How a nanobody's third loop meets a small ribosomal protein

Our target is the small ribosomal subunit protein uS17c from Zoopagomycota, and the sequence shown may be one domain of it. Proteins of the uS17 family sit in the small ribosomal subunit, where they bind ribosomal RNA.

Target sequence: MRQNFIGMVVGTAMRKTVKVRVPRHIPHPVVKKIITLHKNYLVHDEKSKCELGDVVRIEACRPLSKRKSFTVAEIIKPARKWVDPETGEVHK

The site lies mostly on strands, with Ile6, Gly7, Met8, Pro23, His25, Gly53, Val55, Ile76 and Lys77, and it runs into a loop at Pro78 and Ala79. It is a greasy patch with a histidine on one side and a lysine on the other. The binder is a nanobody, a single antibody domain of 126 residues.

Starting binder sequence: QVQLQESGGGLVQAGGSLRLSCAASERIDSLALMGWFRQGPGKEREFAAAINLRGGSTYYADSVKGRFTISRDNDKNTVYLQMNSLKPDDTAVYYCAADRLNLEGFLHKPNIYDYWGQGTQVTVSS

Residues are numbered straight along each chain, not by an antibody scheme. Every structure and every ranking here is computed, not measured, and any of them could be mistaken.

In the starting model, the binder's third loop, CDR3, does most of the work. Its Asp99 and Asp114 form salt bridges with the target's Lys77, Asn102 hydrogen-bonds to His25, and Leu103 and Phe106 cover the greasy strands. Each design changes one or two residues of the best design so far, which I call the template.

The first design carries two substitutions in CDR3: valine in place of Asp99 and tyrosine in place of Leu101. In the template, Asp99 pairs with the target's Lys77, and Leu101 rests against the same lysine. The design ranks lower, and the template stays. The model gives no placement firm enough to read new contacts from. Valine cannot replace aspartate's charge opposite a lysine, which probably hurts, but the two changes come together and neither can be blamed alone.

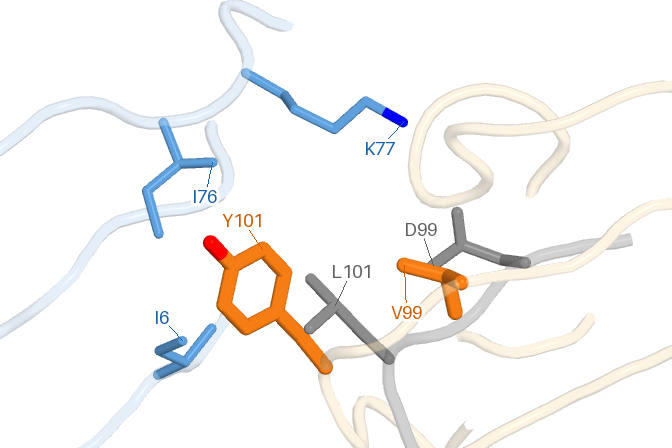
Tyrosine in place of Leu101 and valine in place of Asp99, near the target's Ile6, Ile76 and Lys77, with the old side chains gray, the new ones orange and the target's residues blue. These views use one predicted model apiece and draw its polar contacts as dashes; the text counts only contacts that most of the models share.

Now glutamine in place of Asn102, also in CDR3. Asn102 lies against the target's His25 and hydrogen-bonds to it through both its backbone and its side chain. Predicted binding is reduced, so the template is unchanged. No reliable pose comes back for the variant. Glutamine keeps the amide group but is one carbon longer, and that extra length may not suit the space beside the histidine.

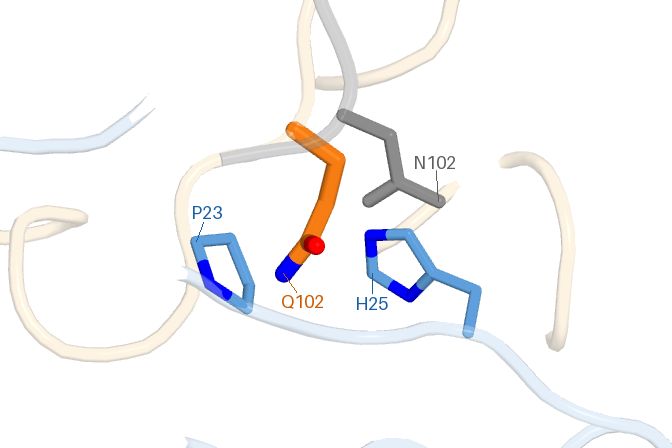
Glutamine in place of Asn102, laid onto the earlier design's pose, beside the target's Pro23 and His25.

The next substitution is methionine in place of Lys109, further along CDR3. Lys109 lies against the target's Met8. This design ranks higher and becomes the template, so Met109 is carried forward. Met109 still covers Met8, and the likely reason for the gain is that a nonpolar side chain suits a greasy neighbor better than a charged one. The whole pose also shifts. Phe106 now reaches Ile6 and Gly7, and Leu103 trades Val55 for Lys77. In exchange, the side-chain hydrogen bond from Asn102 to His25 is lost, as is the one from Glu104 to Thr36.

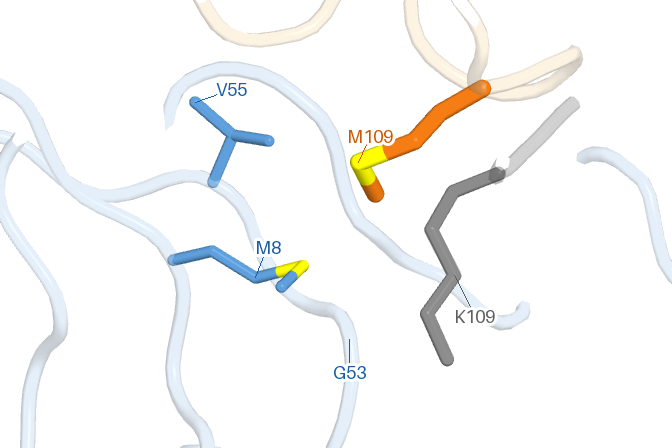
Methionine in place of Lys109, near the target's Met8, Gly53 and Val55.

Serine in place of Arg54 takes us out of CDR3 and into the second loop, CDR2. Arg54 has no lasting contact with the target. The design ranks lower, and the Met109 template stays. Ser54 makes no lasting contact either, though the pose moves. The contacts do not explain this drop.

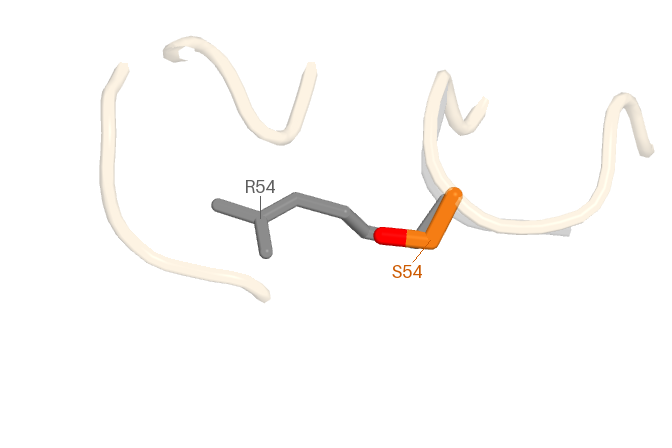
Serine in place of Arg54, with the old binder laid onto the new pose and no target residue close enough to be drawn.

Back in CDR3, two substitutions arrive together: leucine in place of Phe106 and leucine in place of Pro110. Phe106 sits in the middle of the greasy patch, against the target's Ile6, Gly7, Met8, Pro23 and Val55, while Pro110 has no lasting contact. This design ranks far lower, and the template holds. The model finds no dependable pose. Leucine is greasy but smaller than phenylalanine and has no ring, so it may cover less of the patch. The change at 110 could also contribute.

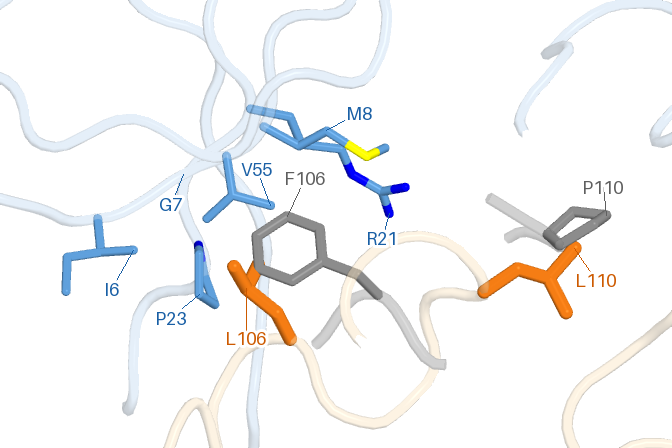
Leucine in place of Phe106 and leucine in place of Pro110, near the target's Ile6, Gly7, Met8, Arg21, Pro23 and Val55.

Consider lysine in place of Ile112. The backbone of Ile112 hydrogen-bonds to the target's Lys77, and its side chain lies against that same residue. Predicted binding is strongly reduced, and the template does not change. There is no trustworthy pose to inspect. The simplest inference is charge: the substitution sets one lysine against another, where a neutral, greasy side chain had been.

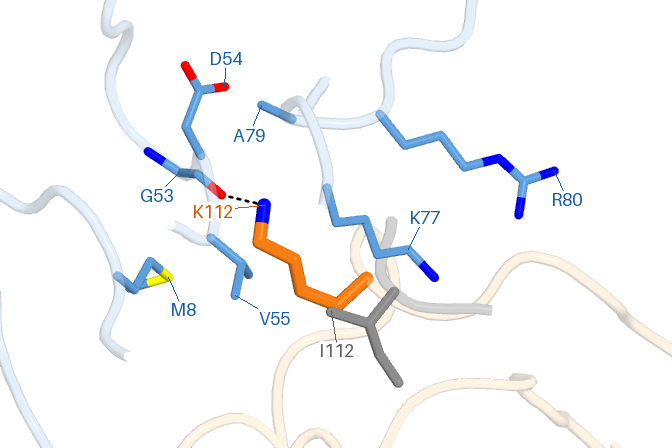
Lysine in place of Ile112, near the target's Met8, Gly53, Asp54, Val55, Lys77, Ala79 and Arg80.

Another pair follows, isoleucine in place of Phe106 and aspartate in place of Asn111. Phe106 has the same five greasy-patch neighbors as before. The side chain of Asn111 hydrogen-bonds to the backbone of the target's Lys77 and also touches Ala79. The result is a much lower rank, and the template stays. Again the variant has no clear pose. Isoleucine, like leucine, lacks the broad ring of phenylalanine, which may matter here, but this design cannot separate that from the change at 111.

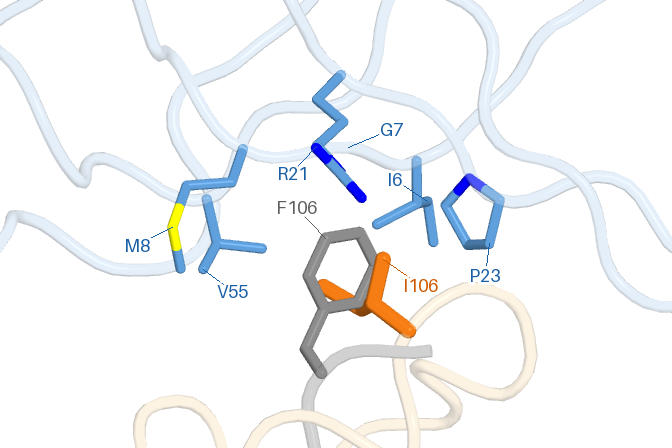
Isoleucine in place of Phe106, near the target's Ile6, Gly7, Met8, Arg21, Pro23 and Val55.

Position 111 now changes alone, to arginine in place of Asn111. The residue being replaced holds the backbone of Lys77 and rests on Ala79. The design ranks lower, so Asn111 remains in the template. Arg111 does form a side-chain hydrogen bond, to the backbone of the target's Gly53, but the pose shifts. Ile112 no longer lies against Lys77, and Asp114 loses a salt bridge with Lys81. The much larger side chain probably disturbs its neighbors.

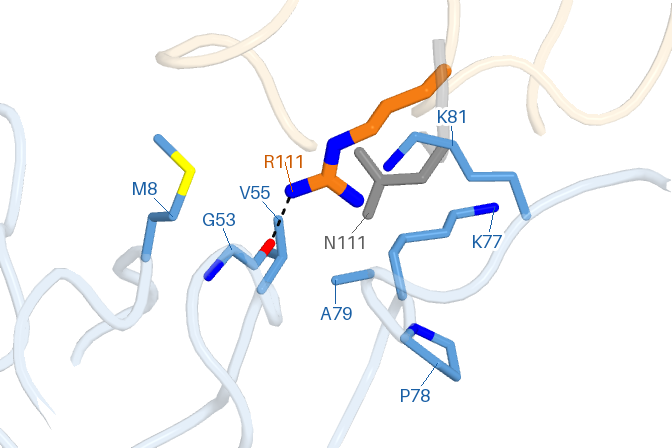
Arginine in place of Asn111, near the target's Met8, Gly53, Val55, Lys77, Pro78, Ala79 and Lys81.

Lysine in place of Arg100 is a mild exchange, one positive charge for another. Arg100 is in CDR3 but makes no lasting contact with the target. Predicted binding is essentially unchanged, and the template is kept. Lys100 makes no lasting contact either, which fits a position that seems to play little direct part in the interface.

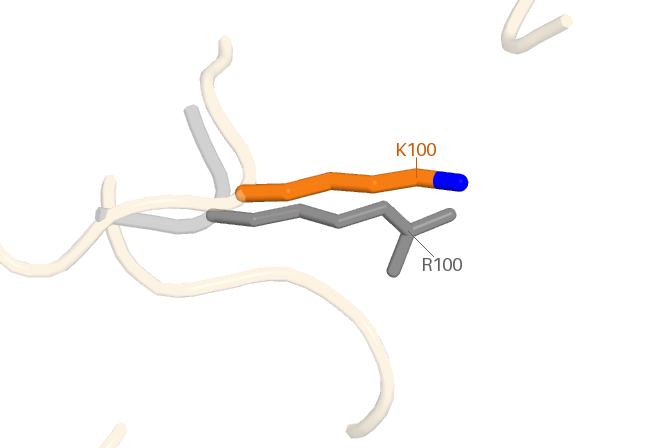
Lysine in place of Arg100, with no target residue close enough to be drawn.

We return to the first pair of positions, this time with glycine in place of Asp99 and arginine in place of Leu101. Asp99 still has its salt bridge with the target's Lys77, and Leu101 only grazes Ile76 and Lys77. The design ranks far lower, leaving the template as it was. No pose is clear enough to interpret. Taken together, the changes remove a negative charge and add a positive one close to a lysine, a plausible source of repulsion, though the shares of the two cannot be told apart.

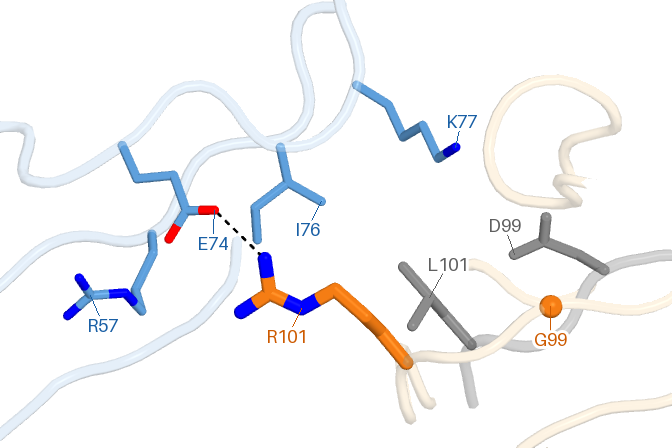
Arginine in place of Leu101 and glycine in place of Asp99, near the target's Arg57, Glu74, Ile76 and Lys77.

Phenylalanine in place of Leu101 tests that position by itself, with Asp99 intact. Leu101 has only its light touch on Ile76 and Lys77. Even so, predicted binding falls sharply, and the template keeps its leucine. The variant gives no settled pose. Size is a reasonable suspect, since phenylalanine is bulkier than leucine, as are the tyrosine and arginine seen here earlier.

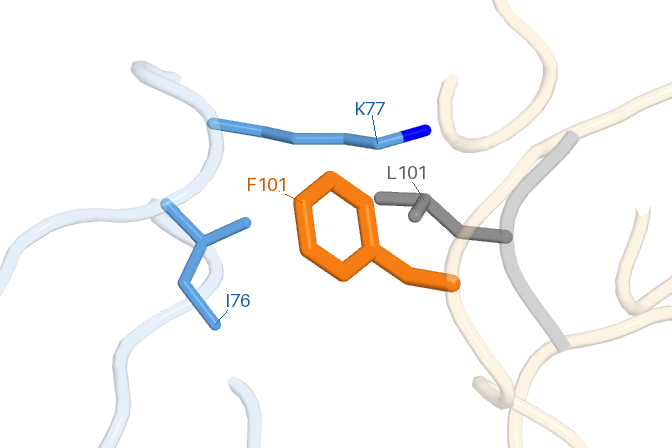
Phenylalanine in place of Leu101, near the target's Ile76 and Lys77.

At 111 once more, the substitution is glutamine in place of Asn111, which bonds to the backbone of Lys77 and touches Ala79. This design ranks lower, and the template stands. Gln111 is not short of contacts. Its side chain hydrogen-bonds to the backbone of Gly53, and its own backbone bonds to Arg80, which it also touches. Yet the contact with Ala79 goes, and so does the salt bridge between Asp114 and Lys81. As with arginine, a longer side chain seems to fit less well.

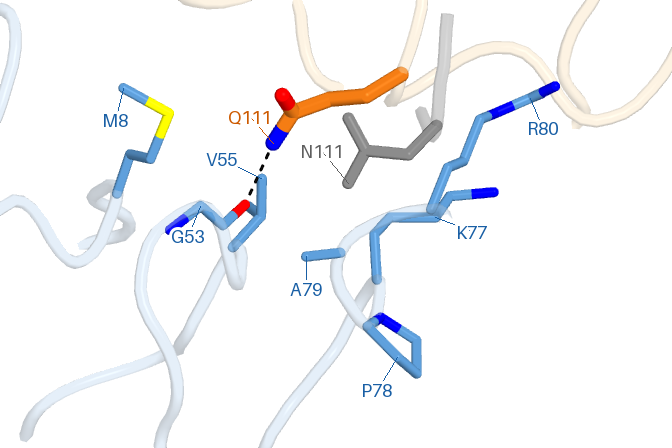
Glutamine in place of Asn111, near the target's Met8, Gly53, Val55, Lys77, Pro78, Ala79 and Arg80.

Histidine in place of Phe106 changes the center of the patch and nothing else. Phe106 touches Ile6, Gly7, Met8, Pro23 and Val55. The design ranks far lower, and Phe106 stays in the template. No reliable pose emerges. Histidine has a ring, but a smaller and more polar one, so a ring alone does not seem to be enough among these greasy neighbors.

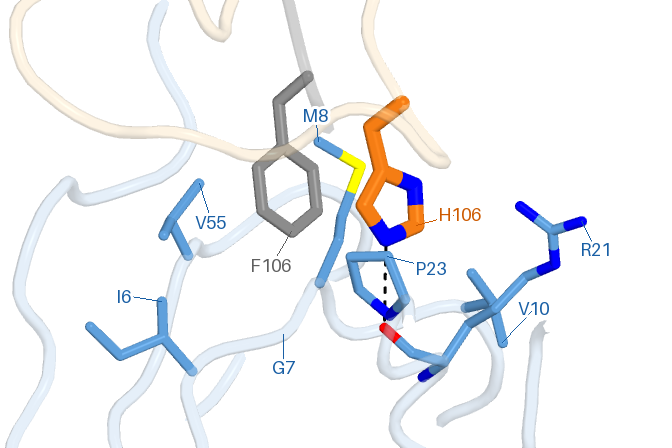
Histidine in place of Phe106, near the target's Ile6, Gly7, Met8, Val10, Arg21, Pro23 and Val55.

Isoleucine in place of Leu103 keeps both size and greasiness. Leu103 lies against the target's Ile6 and Lys77. Nevertheless, predicted binding is much reduced, and the template is retained. The model cannot place the variant with confidence. What differs is where the side chain branches, so shape may be what counts here.

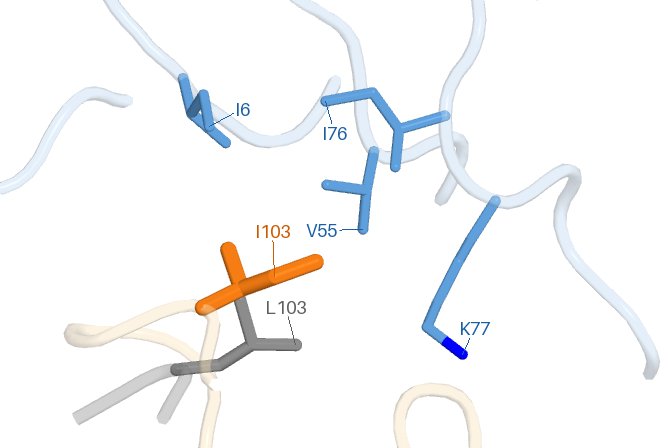
Isoleucine in place of Leu103, near the target's Ile6, Val55, Ile76 and Lys77.

Two CDR3 substitutions come together next: aspartate in place of Gly105 and glycine in place of Pro110. Gly105 just brushes the target's Pro23, and Pro110 has no lasting contact. This design ranks far higher, so both changes enter the template alongside Met109. Asp105 now lies against Pro23 and hydrogen-bonds to His25, while Gly110 still touches nothing. A polar, charged side chain facing a histidine is a sensible source of the gain, but glycine at 110 may also help, for instance by loosening the loop.

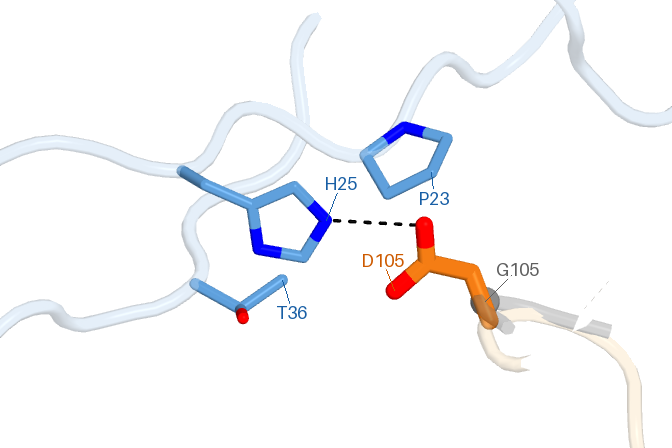
Aspartate in place of Gly105, near the target's Pro23, His25 and Thr36.

Glutamate in place of Asp105 keeps the charge and adds one carbon. Asp105 has its contact with Pro23 and its hydrogen bond to His25. The design ranks far lower, and Asp105 stays. Glu105 keeps the bond to His25 and touches both Pro23 and His25, so the contacts do not explain the drop. The added length is the obvious difference, but how it does harm is unclear.

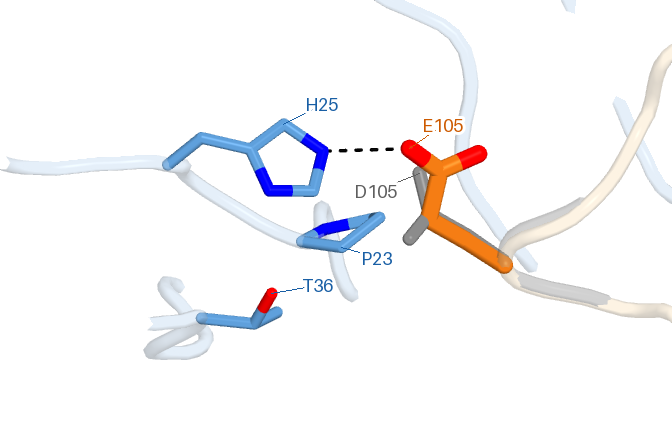
Glutamate in place of Asp105, near the target's Pro23, His25 and Thr36.

Aspartate in place of Tyr115 falls near the end of CDR3, at a residue with no lasting contact. Predicted binding is about the same, and the template is kept. Asp115 touches nothing steadily, though the binder's Arg45, in the framework, gains a hydrogen bond to the backbone of the target's Lys92. That extra bond brings no visible benefit in the ranking.

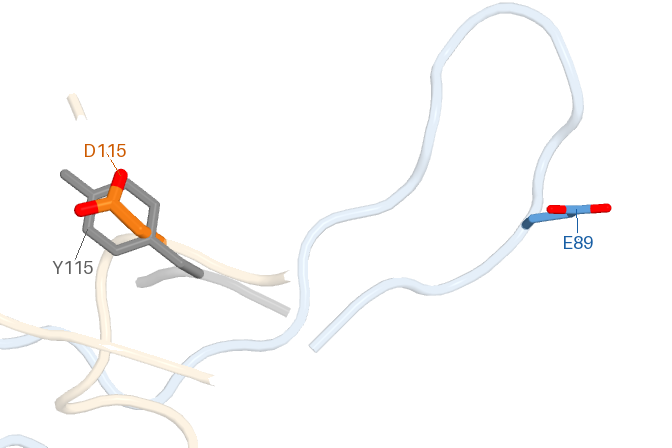
Aspartate in place of Tyr115, near the target's Glu89.

The best design overall is therefore the template with Met109, Asp105 and Gly110. It ranks far higher than the starting binder, and its modelled interface is held with moderate confidence.

Final binder sequence: QVQLQESGGGLVQAGGSLRLSCAASERIDSLALMGWFRQGPGKEREFAAAINLRGGSTYYADSVKGRFTISRDNDKNTVYLQMNSLKPDDTAVYYCAADRLNLEDFLHMGNIYDYWGQGTQVTVSS

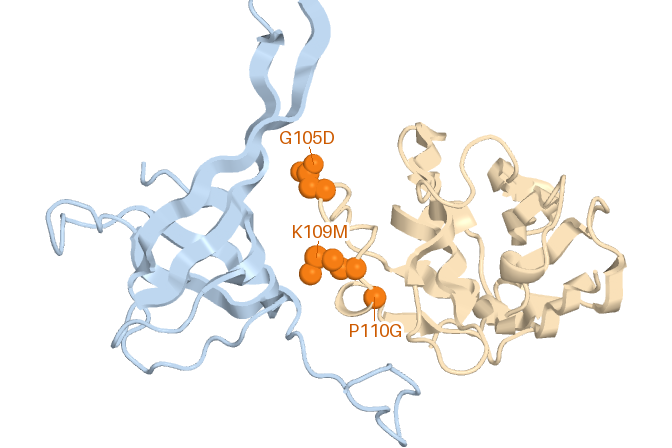
The whole final complex, with the target pale blue, the binder pale orange and the side chains that differ from the start shown as orange spheres.

So what does this target want from a binder? The predictions favor a large aromatic, nonpolar side chain at 106, over Ile6, Gly7, Met8, Pro23 and Val55. Histidine fails there alone, and leucine and isoleucine fail in company. They favor methionine over lysine at 109, beside Met8, and leucine at 103, where even isoleucine ranks far lower.

Around Lys77, they favor a neutral, greasy residue at 112 and no added positive charge. Asp99 and Asp114 pair with that lysine in the final model. Keeping them looks prudent, but 99 is only ever changed together with 101, and 114 is never changed. Leucine suits 101, where everything bulkier ranks lower. Asparagine suits 111, where its side chain reaches the target's backbone and longer ones do worse.

Facing His25, a short polar side chain does best: asparagine rather than glutamine at 102, and aspartate rather than glutamate at 105, with the caution that Asp105 arrives together with Gly110. Positions 100 and 115 tolerate the one change each receives. Arg54 is the reminder that a residue without contacts can still matter to the prediction.